# Fitting an antibody to a charged helix of DNA topoisomerase 1

An arginine sits on a helix of DNA topoisomerase 1 (topA) from Thermoplasma acidophilum, with a second arginine beside it, an aspartate one turn back and a tyrosine one turn ahead. This protein was the target for an antibody Fv, altered through swaps that were each made on the current lead. Every structure here was predicted, and every binding verdict was computed from those models rather than measured.

Target sequence: FRIIIAEKADAGRRIAYFLSGGQVKSHRAKGTSYLEFEYNGSKTYLIPLSGHIVEADFESGYSDWNKIDLSDLIDARIVKNIKNKVAYQTLQAFRGKVEEIVIATDYDREGELIGVEALDIIKEGKEEIRRAKFSAL

Starting Fv: VH: EVQLVQSGAEVKKPGATVKISCKVSGYTFTDYWIHWVQQAPGKGLEWMGRVDPYDGETYYNQKFKDKATITADKSTDTAYMELSSLRSEDTAVYFCAREPWLRGYFDYWGQGTLVTVSS VL: DIQMTQSPSSVSASVGDRVTITCKASQDIRSYVAWYQQKPGKAPKLLIYAASSLQSGVPSRFSGSGSGTDFTLTISSLQPEDFATYYCQQSDSYTFGGGTKVEIK

This is the structural model for those sequences.
């Protein structure tokens, strides 16, 4: 089946209704949120994102700038902290189960970064990956 | 059985504030958006705004953004709408309604709350 | 904003009549339309969603059709309990039509 990554809930809803003609199931339960519909004979899931899923940080013990020697930051590992747990958990639930991933976030710097964040969580490397733009809904 | 039960009718003077409650039961409160709809006497339905009880995010009809404040309390499964600086044209029945997340329709409604503003 | 123009504003009909109510959207909204019934002193009740999908528990004499900008609610054989006001709603920004009152002739 296909996954579509949208940047915002309203944009995601518009894309889902556009592609399906209005036959959309919504799923919202503890820790996951997504839309389900049929498009071109394939089961399709749409995951709307409301901003960044992760943020960069240092390992524990390096996050207090007032107590850290700057030379220690050179050696610190950078880790990614989950910023949006629902988005992260939803993407994780689909990891390794998809044939095609469509990135439908906005065509700007933030949208490209959000798309990369989602791919890093969901892809295993065998999926077909596409970038799509949905004008004016 | 899904229910949305609103607080009772209110009579207010111009300039006052009113807070209407909408207590839900029979479903998981945070799975559905809660909307508020105005119906002025003899008039149709007008959408005012909504809250996502999961995270408290709100979105308002521009007409009502300076009039209404919508909130949700997860601990009591209750949504609220506060109307400020009441004027006689705010006299209406106010409904709460739920939307299955992102489906775009309101499948269950509260019974309505009449707010009367008279000088 | 998407505007919904509903017509007629009222219709007089007899039990057994076929009643047709229309809604026009100011722009293409695909099938993203709901229809509601409201009786005096009561909350609206959902009849149709996604232009043509019948809500559970709604009698089959109600049907919806249309896509794009033109939408229709049809009551195939009017019953005494169907005398009410009917509203369309576009589901993107929740704008309602002006309503159609169905009255006994």

Numbering is sequential along each chain and follows no antibody scheme. The arginine is target R13, and its neighbours are D10, R14 and Y17.

## The aromatic residues of the loops

The starting antibody had no reliably modelled position on the target, so its contacts were unknown. The first variant swapped W to Y at heavy-chain position 33 and L to F at heavy-chain position 102. On a quick computed pass, the pair seemed binding-neutral. The complex remained just as uncertain, and neither swap was kept.

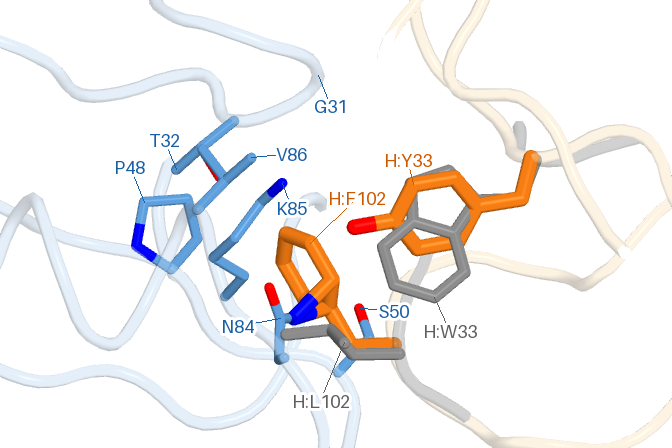
Heavy-chain W to Y at 33 and L to F at 102 near target G31, P48 and V86, with the old binder laid onto the new pose (old side chains gray, new orange, target blue). The close-ups each come from a single predicted structure, whose polar contacts are dashed; the description keeps to bonds found in a majority of the models.

Next came T to E at heavy-chain position 30 and Y to R at light-chain position 32. Under these swaps, predicted binding was as poor as before. The added charges produced no convincing placement, and the starting design stayed.

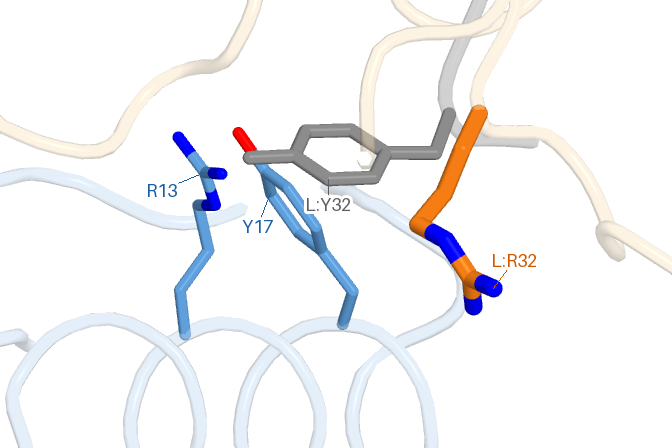
Light-chain Y to R at 32, with target R13 and Y17.

Another variant paired W to Y at heavy-chain position 33 with Y to R at heavy-chain position 59. When evaluated, it helped predicted binding greatly and became the current lead. Heavy-chain Y33 only grazed target A9 and R28, while heavy-chain R59 formed a salt bridge with target D10, despite lying near the target's positive R13 and R14. That charge pairing may have anchored the complex, although the arginine swap was never tested alone.

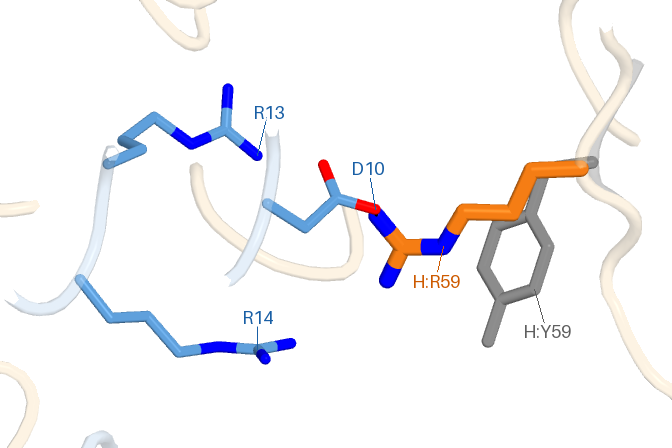
Heavy-chain Y to R at 59, with target D10, R13 and R14.

## The light chain and CDR-H3

Light-chain Y94 hydrogen-bonded to target R13, and the next swap was Y to D at that position. Should the binder carry it, the prediction ran, affinity would fall sharply. No dependable complex emerged, and the swap was dropped. Aspartate can pair with arginine, but here it may have lacked the tyrosine's reach or bulk.

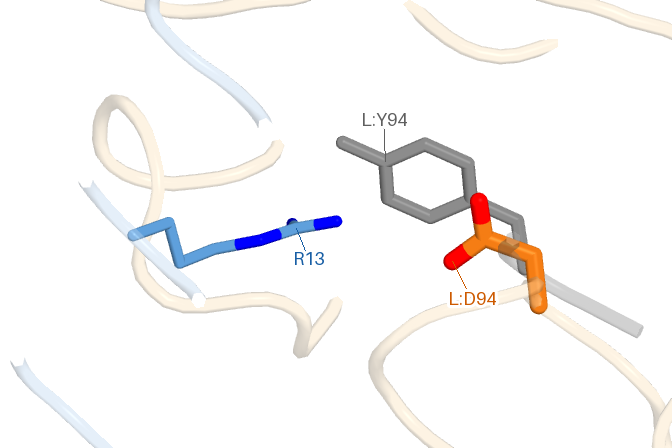
Light-chain Y to D at 94, with target R13.

The following variant swapped W to V at heavy-chain position 101 and Y to W at light-chain position 32. The old tryptophan lay against target R28, S33, Y34 and P48, with a backbone hydrogen bond to S26, while the tyrosine rested on target R13 and Y17. A quick look at the prediction suggested severe harm to binding. The antibody lost its defined placement, and the current lead stood. Valine may have been too small to cover the strands, or the new tryptophan too large beside the helix.

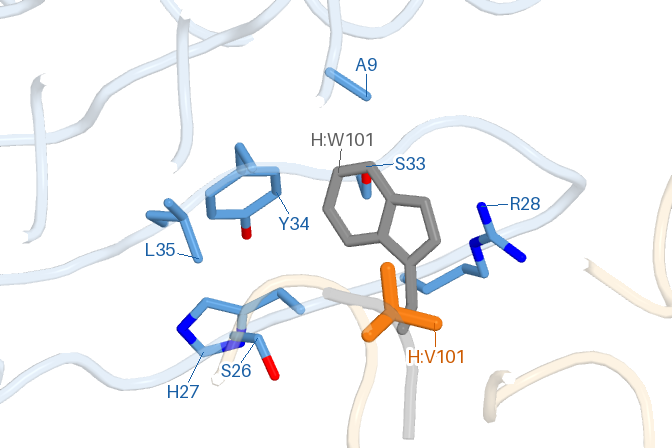
Heavy-chain W to V at 101, with target S26, R28, S33 and Y34.

Then came Y to V at heavy-chain position 108, which had no lasting target contact, and R to Y at light-chain position 30, which leaned on target F18. Under this pair, predicted binding was better, and both were carried forward. Light-chain Y30 settled against target Y17, light-chain Y32 hydrogen-bonded to the backbone of target G22, and the backbone of light-chain S91 bonded to target R13. Heavy-chain V108 stayed out of contact. An uncharged ring plausibly suited this positive helix better than arginine, though the swaps were not separated.

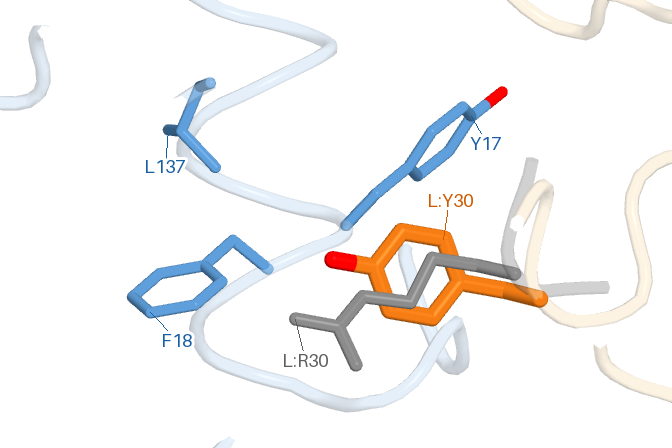
Light-chain R to Y at 30, with target Y17 and F18.

The next variant swapped V back to Y at heavy-chain position 108 and S to N at light-chain position 31. Neither old residue touched the target consistently. Evaluated together, the swaps neither helped nor hurt modelled binding appreciably, and they were set aside. Light-chain N31 took over the bond to target G22 from light-chain Y32. Target R13 gained a salt bridge with light-chain D92 but lost one with heavy-chain E99, along with a backbone bond from heavy-chain L102. The gains and losses may have cancelled.

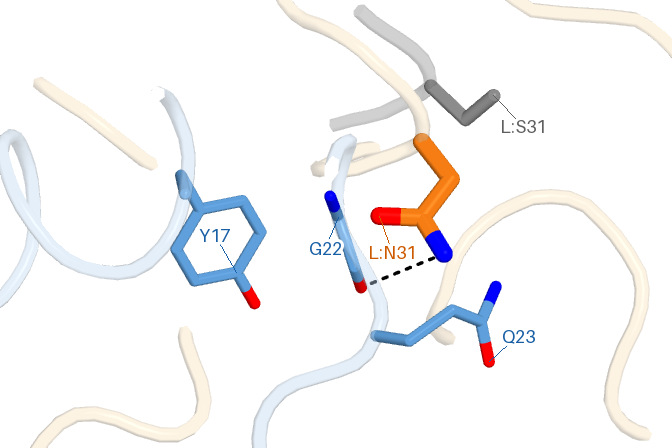
Light-chain S to N at 31, with target Y17, G22 and Q23.

## The heavy chain along the strands

One variant combined heavy-chain swaps of D to Q at position 31, D to Y at position 55 and W to K at position 101. D31 had rested on target R28, D55 had brushed target S50, and W101 had covered the target's strands. With these swaps aboard, affinity was expected to fall steeply. The model found no secure arrangement, and all were discarded. Replacing a broad ring with charged, flexible lysine was a plausible cause, though not an isolated one.

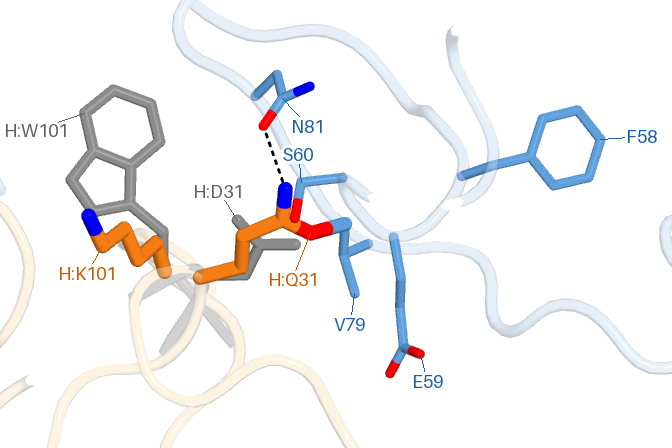
Heavy-chain W to K at 101 and D to Q at 31 near target F58, E59 and V79, with the old binder laid onto the new pose.

Another swapped R to K at position 50, D to M at position 52 and W to Q at position 101 in the heavy chain, plus Y to V at light-chain position 30. Heavy-chain R50 and D52 had formed salt bridges with target D10 and R28 respectively, while the two rings met the strands and target Y17. At a glance, computed binding seemed badly hurt. No trustworthy complex remained, so the current lead stayed. Charge pairing and aromatic packing had changed together, leaving no single swap to blame.

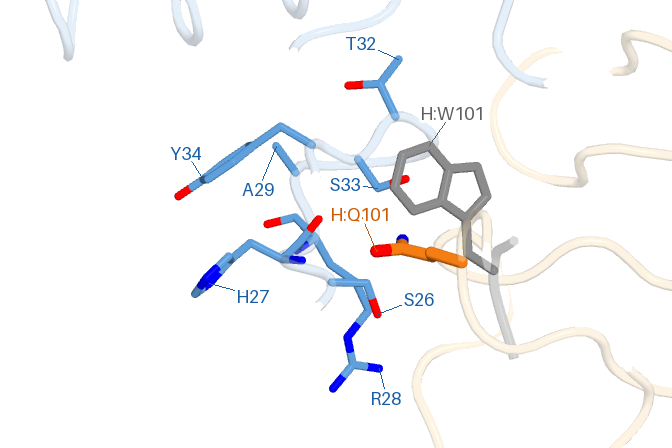
Heavy-chain W to Q at 101, with target S26, H27, R28 and Y34.

## Around the paired arginines

Next, the heavy chain took D to S at position 55 and V to S at position 108, while the light chain took S to N at position 31 and D to E at position 92. Of the old residues, only light-chain D92 was firmly engaged, with a backbone hydrogen bond to target R13 and a salt bridge to target R14. Under these swaps, predicted binding improved, making this the current lead.

Light-chain E92 formed salt bridges with both arginines, perhaps thanks to glutamate's extra carbon. Light-chain N31 skimmed target Y17 and G22, and neither new serine held a contact. Heavy-chain Y54 moved from target V86 to K30 and G31, while target R13 lost its bonds to heavy-chain E99 and L102. The gain could only be credited to the whole set.

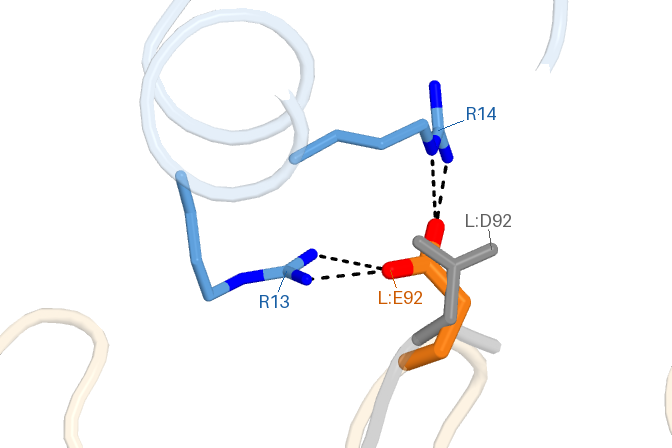
Light-chain D to E at 92, with target R13 and R14.

Swaps of S to Y at heavy-chain position 108 and Q to E at light-chain position 27 changed residues without stable target contacts. Evaluation showed little effect on predicted binding, and neither was kept. The replacements did not engage the target either, which probably explained the result.

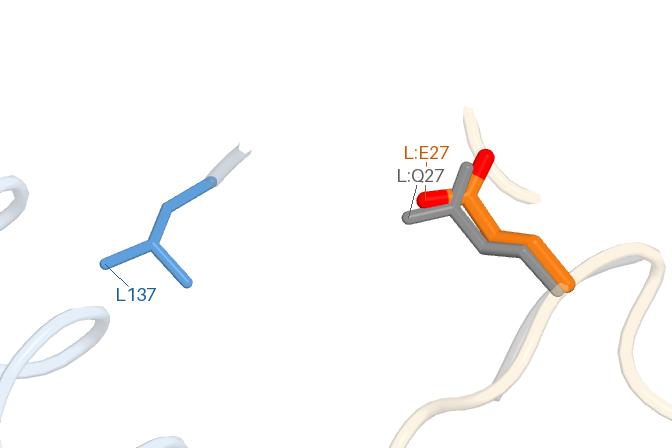
Light-chain Q to E at 27, with target L137.

## Where the strands meet the helix

The pairing of W to V at heavy-chain position 101 and Y to W at light-chain position 32 returned on the current lead. The old tryptophan now also touched target A9 and L35, and the tyrosine lay on target R13 and Y17. Were the binder to carry both swaps, its predicted affinity would plunge. Again the complex became unreliable and the pair was dropped, suggesting that the intervening gains could not compensate.

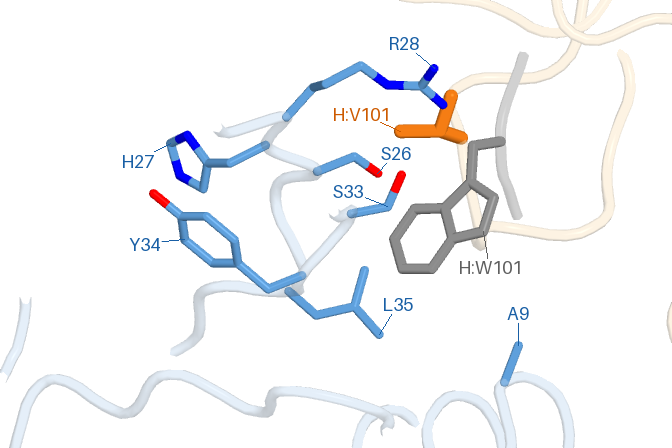
Heavy-chain W to V at 101, with target A9, R28, Y34 and L35.

A light-chain variant swapped Y to L at position 32 and E to Q at position 92, altering the ring on target R13 and Y17 and the acid bridging target R13 and R14. A quick reading suggested that this probably hurt predicted binding, and it was not adopted. Leucine kept the tyrosine's packing partners, but glutamine only brushed the arginines. The lost salt bridges, with nothing nearby replacing them, offered the likeliest explanation.

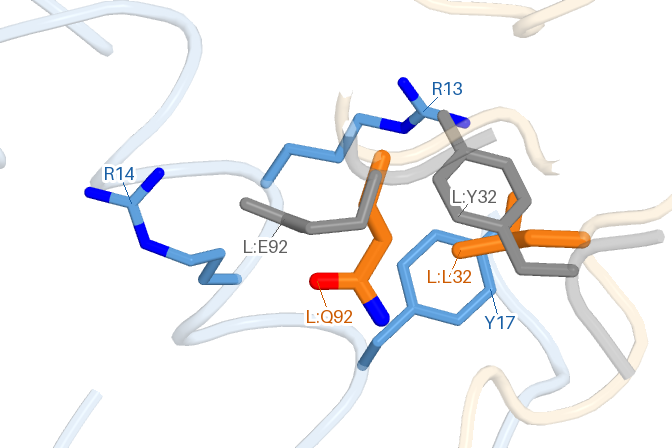
Light-chain Y to L at 32 and E to Q at 92, with target R13, R14 and Y17.

Another variant swapped S to H at heavy-chain position 108, E to Y at light-chain position 92 and S to D at light-chain position 93. The glutamate had held the arginine pair, while neither serine had a regular target partner. Under these swaps, predicted binding was essentially unaffected, and the current lead remained. Light-chain Y92 lay against target R14 and Y17, light-chain D93 formed a salt bridge with target R14, and the histidine stayed unengaged. New packing and a relocated charge may have made up for the glutamate.

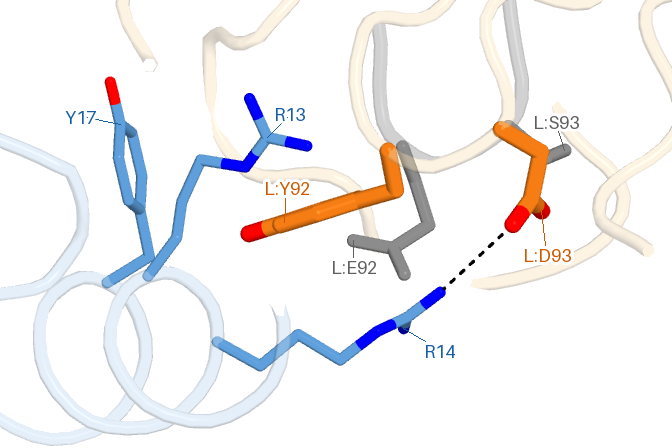
Light-chain E to Y at 92 and S to D at 93, with target R13, R14 and Y17.

## The whole interface

The best design came from the tenth variant. Relative to the start, it carried heavy-chain Y33, S55, R59 and S108 and light-chain Y30, N31 and E92. Its predicted binding was far better, although the modelled interface was only moderately certain.

Final Fv: VH: EVQLVQSGAEVKKPGATVKISCKVSGYTFTDYYIHWVQQAPGKGLEWMGRVDPYSGETRYNQKFKDKATITADKSTDTAYMELSSLRSEDTAVYFCAREPWLRGYFDSWGQGTLVTVSS VL: DIQMTQSPSSVSASVGDRVTITCKASQDIYNYVAWYQQKPGKAPKLLIYAASSLQSGVPSRFSGSGSGTDFTLTISSLQPEDFATYYCQQSESYTFGGGTKVEIK

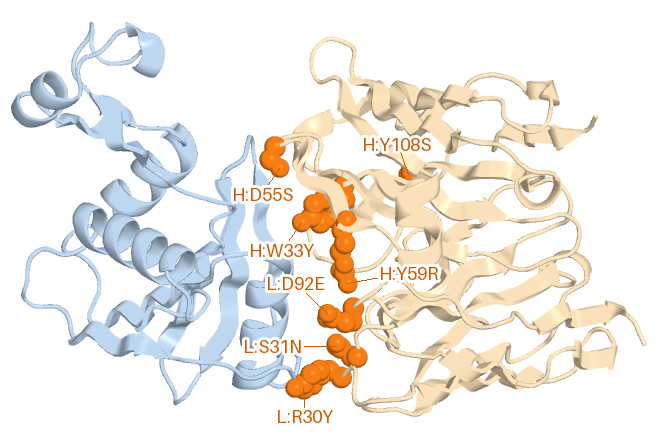
The final complex, with the target pale blue, the binder pale orange and side chains that differ from the start as orange spheres.

The predictions favored a broad aromatic side chain on the target's strands, supplied by heavy-chain W101, with heavy-chain L102 against target A9 and R13. Around these they favored complementary charges: heavy-chain R50 and R59 for target D10, heavy-chain D52 for target R28, and an acid at light-chain position 92 for target R13 and R14. An acid at light-chain 93 beside a tyrosine at 92 did about as well. Light-chain tyrosines at 30 and 32 covered target Y17.

The models argued against aspartate at light-chain 94, and probably against leaving target R14 without an acidic partner. Every variant that replaced heavy-chain W101 was predicted to bind far worse. Each also carried other swaps, but keeping that tryptophan was the choice the predictions favored.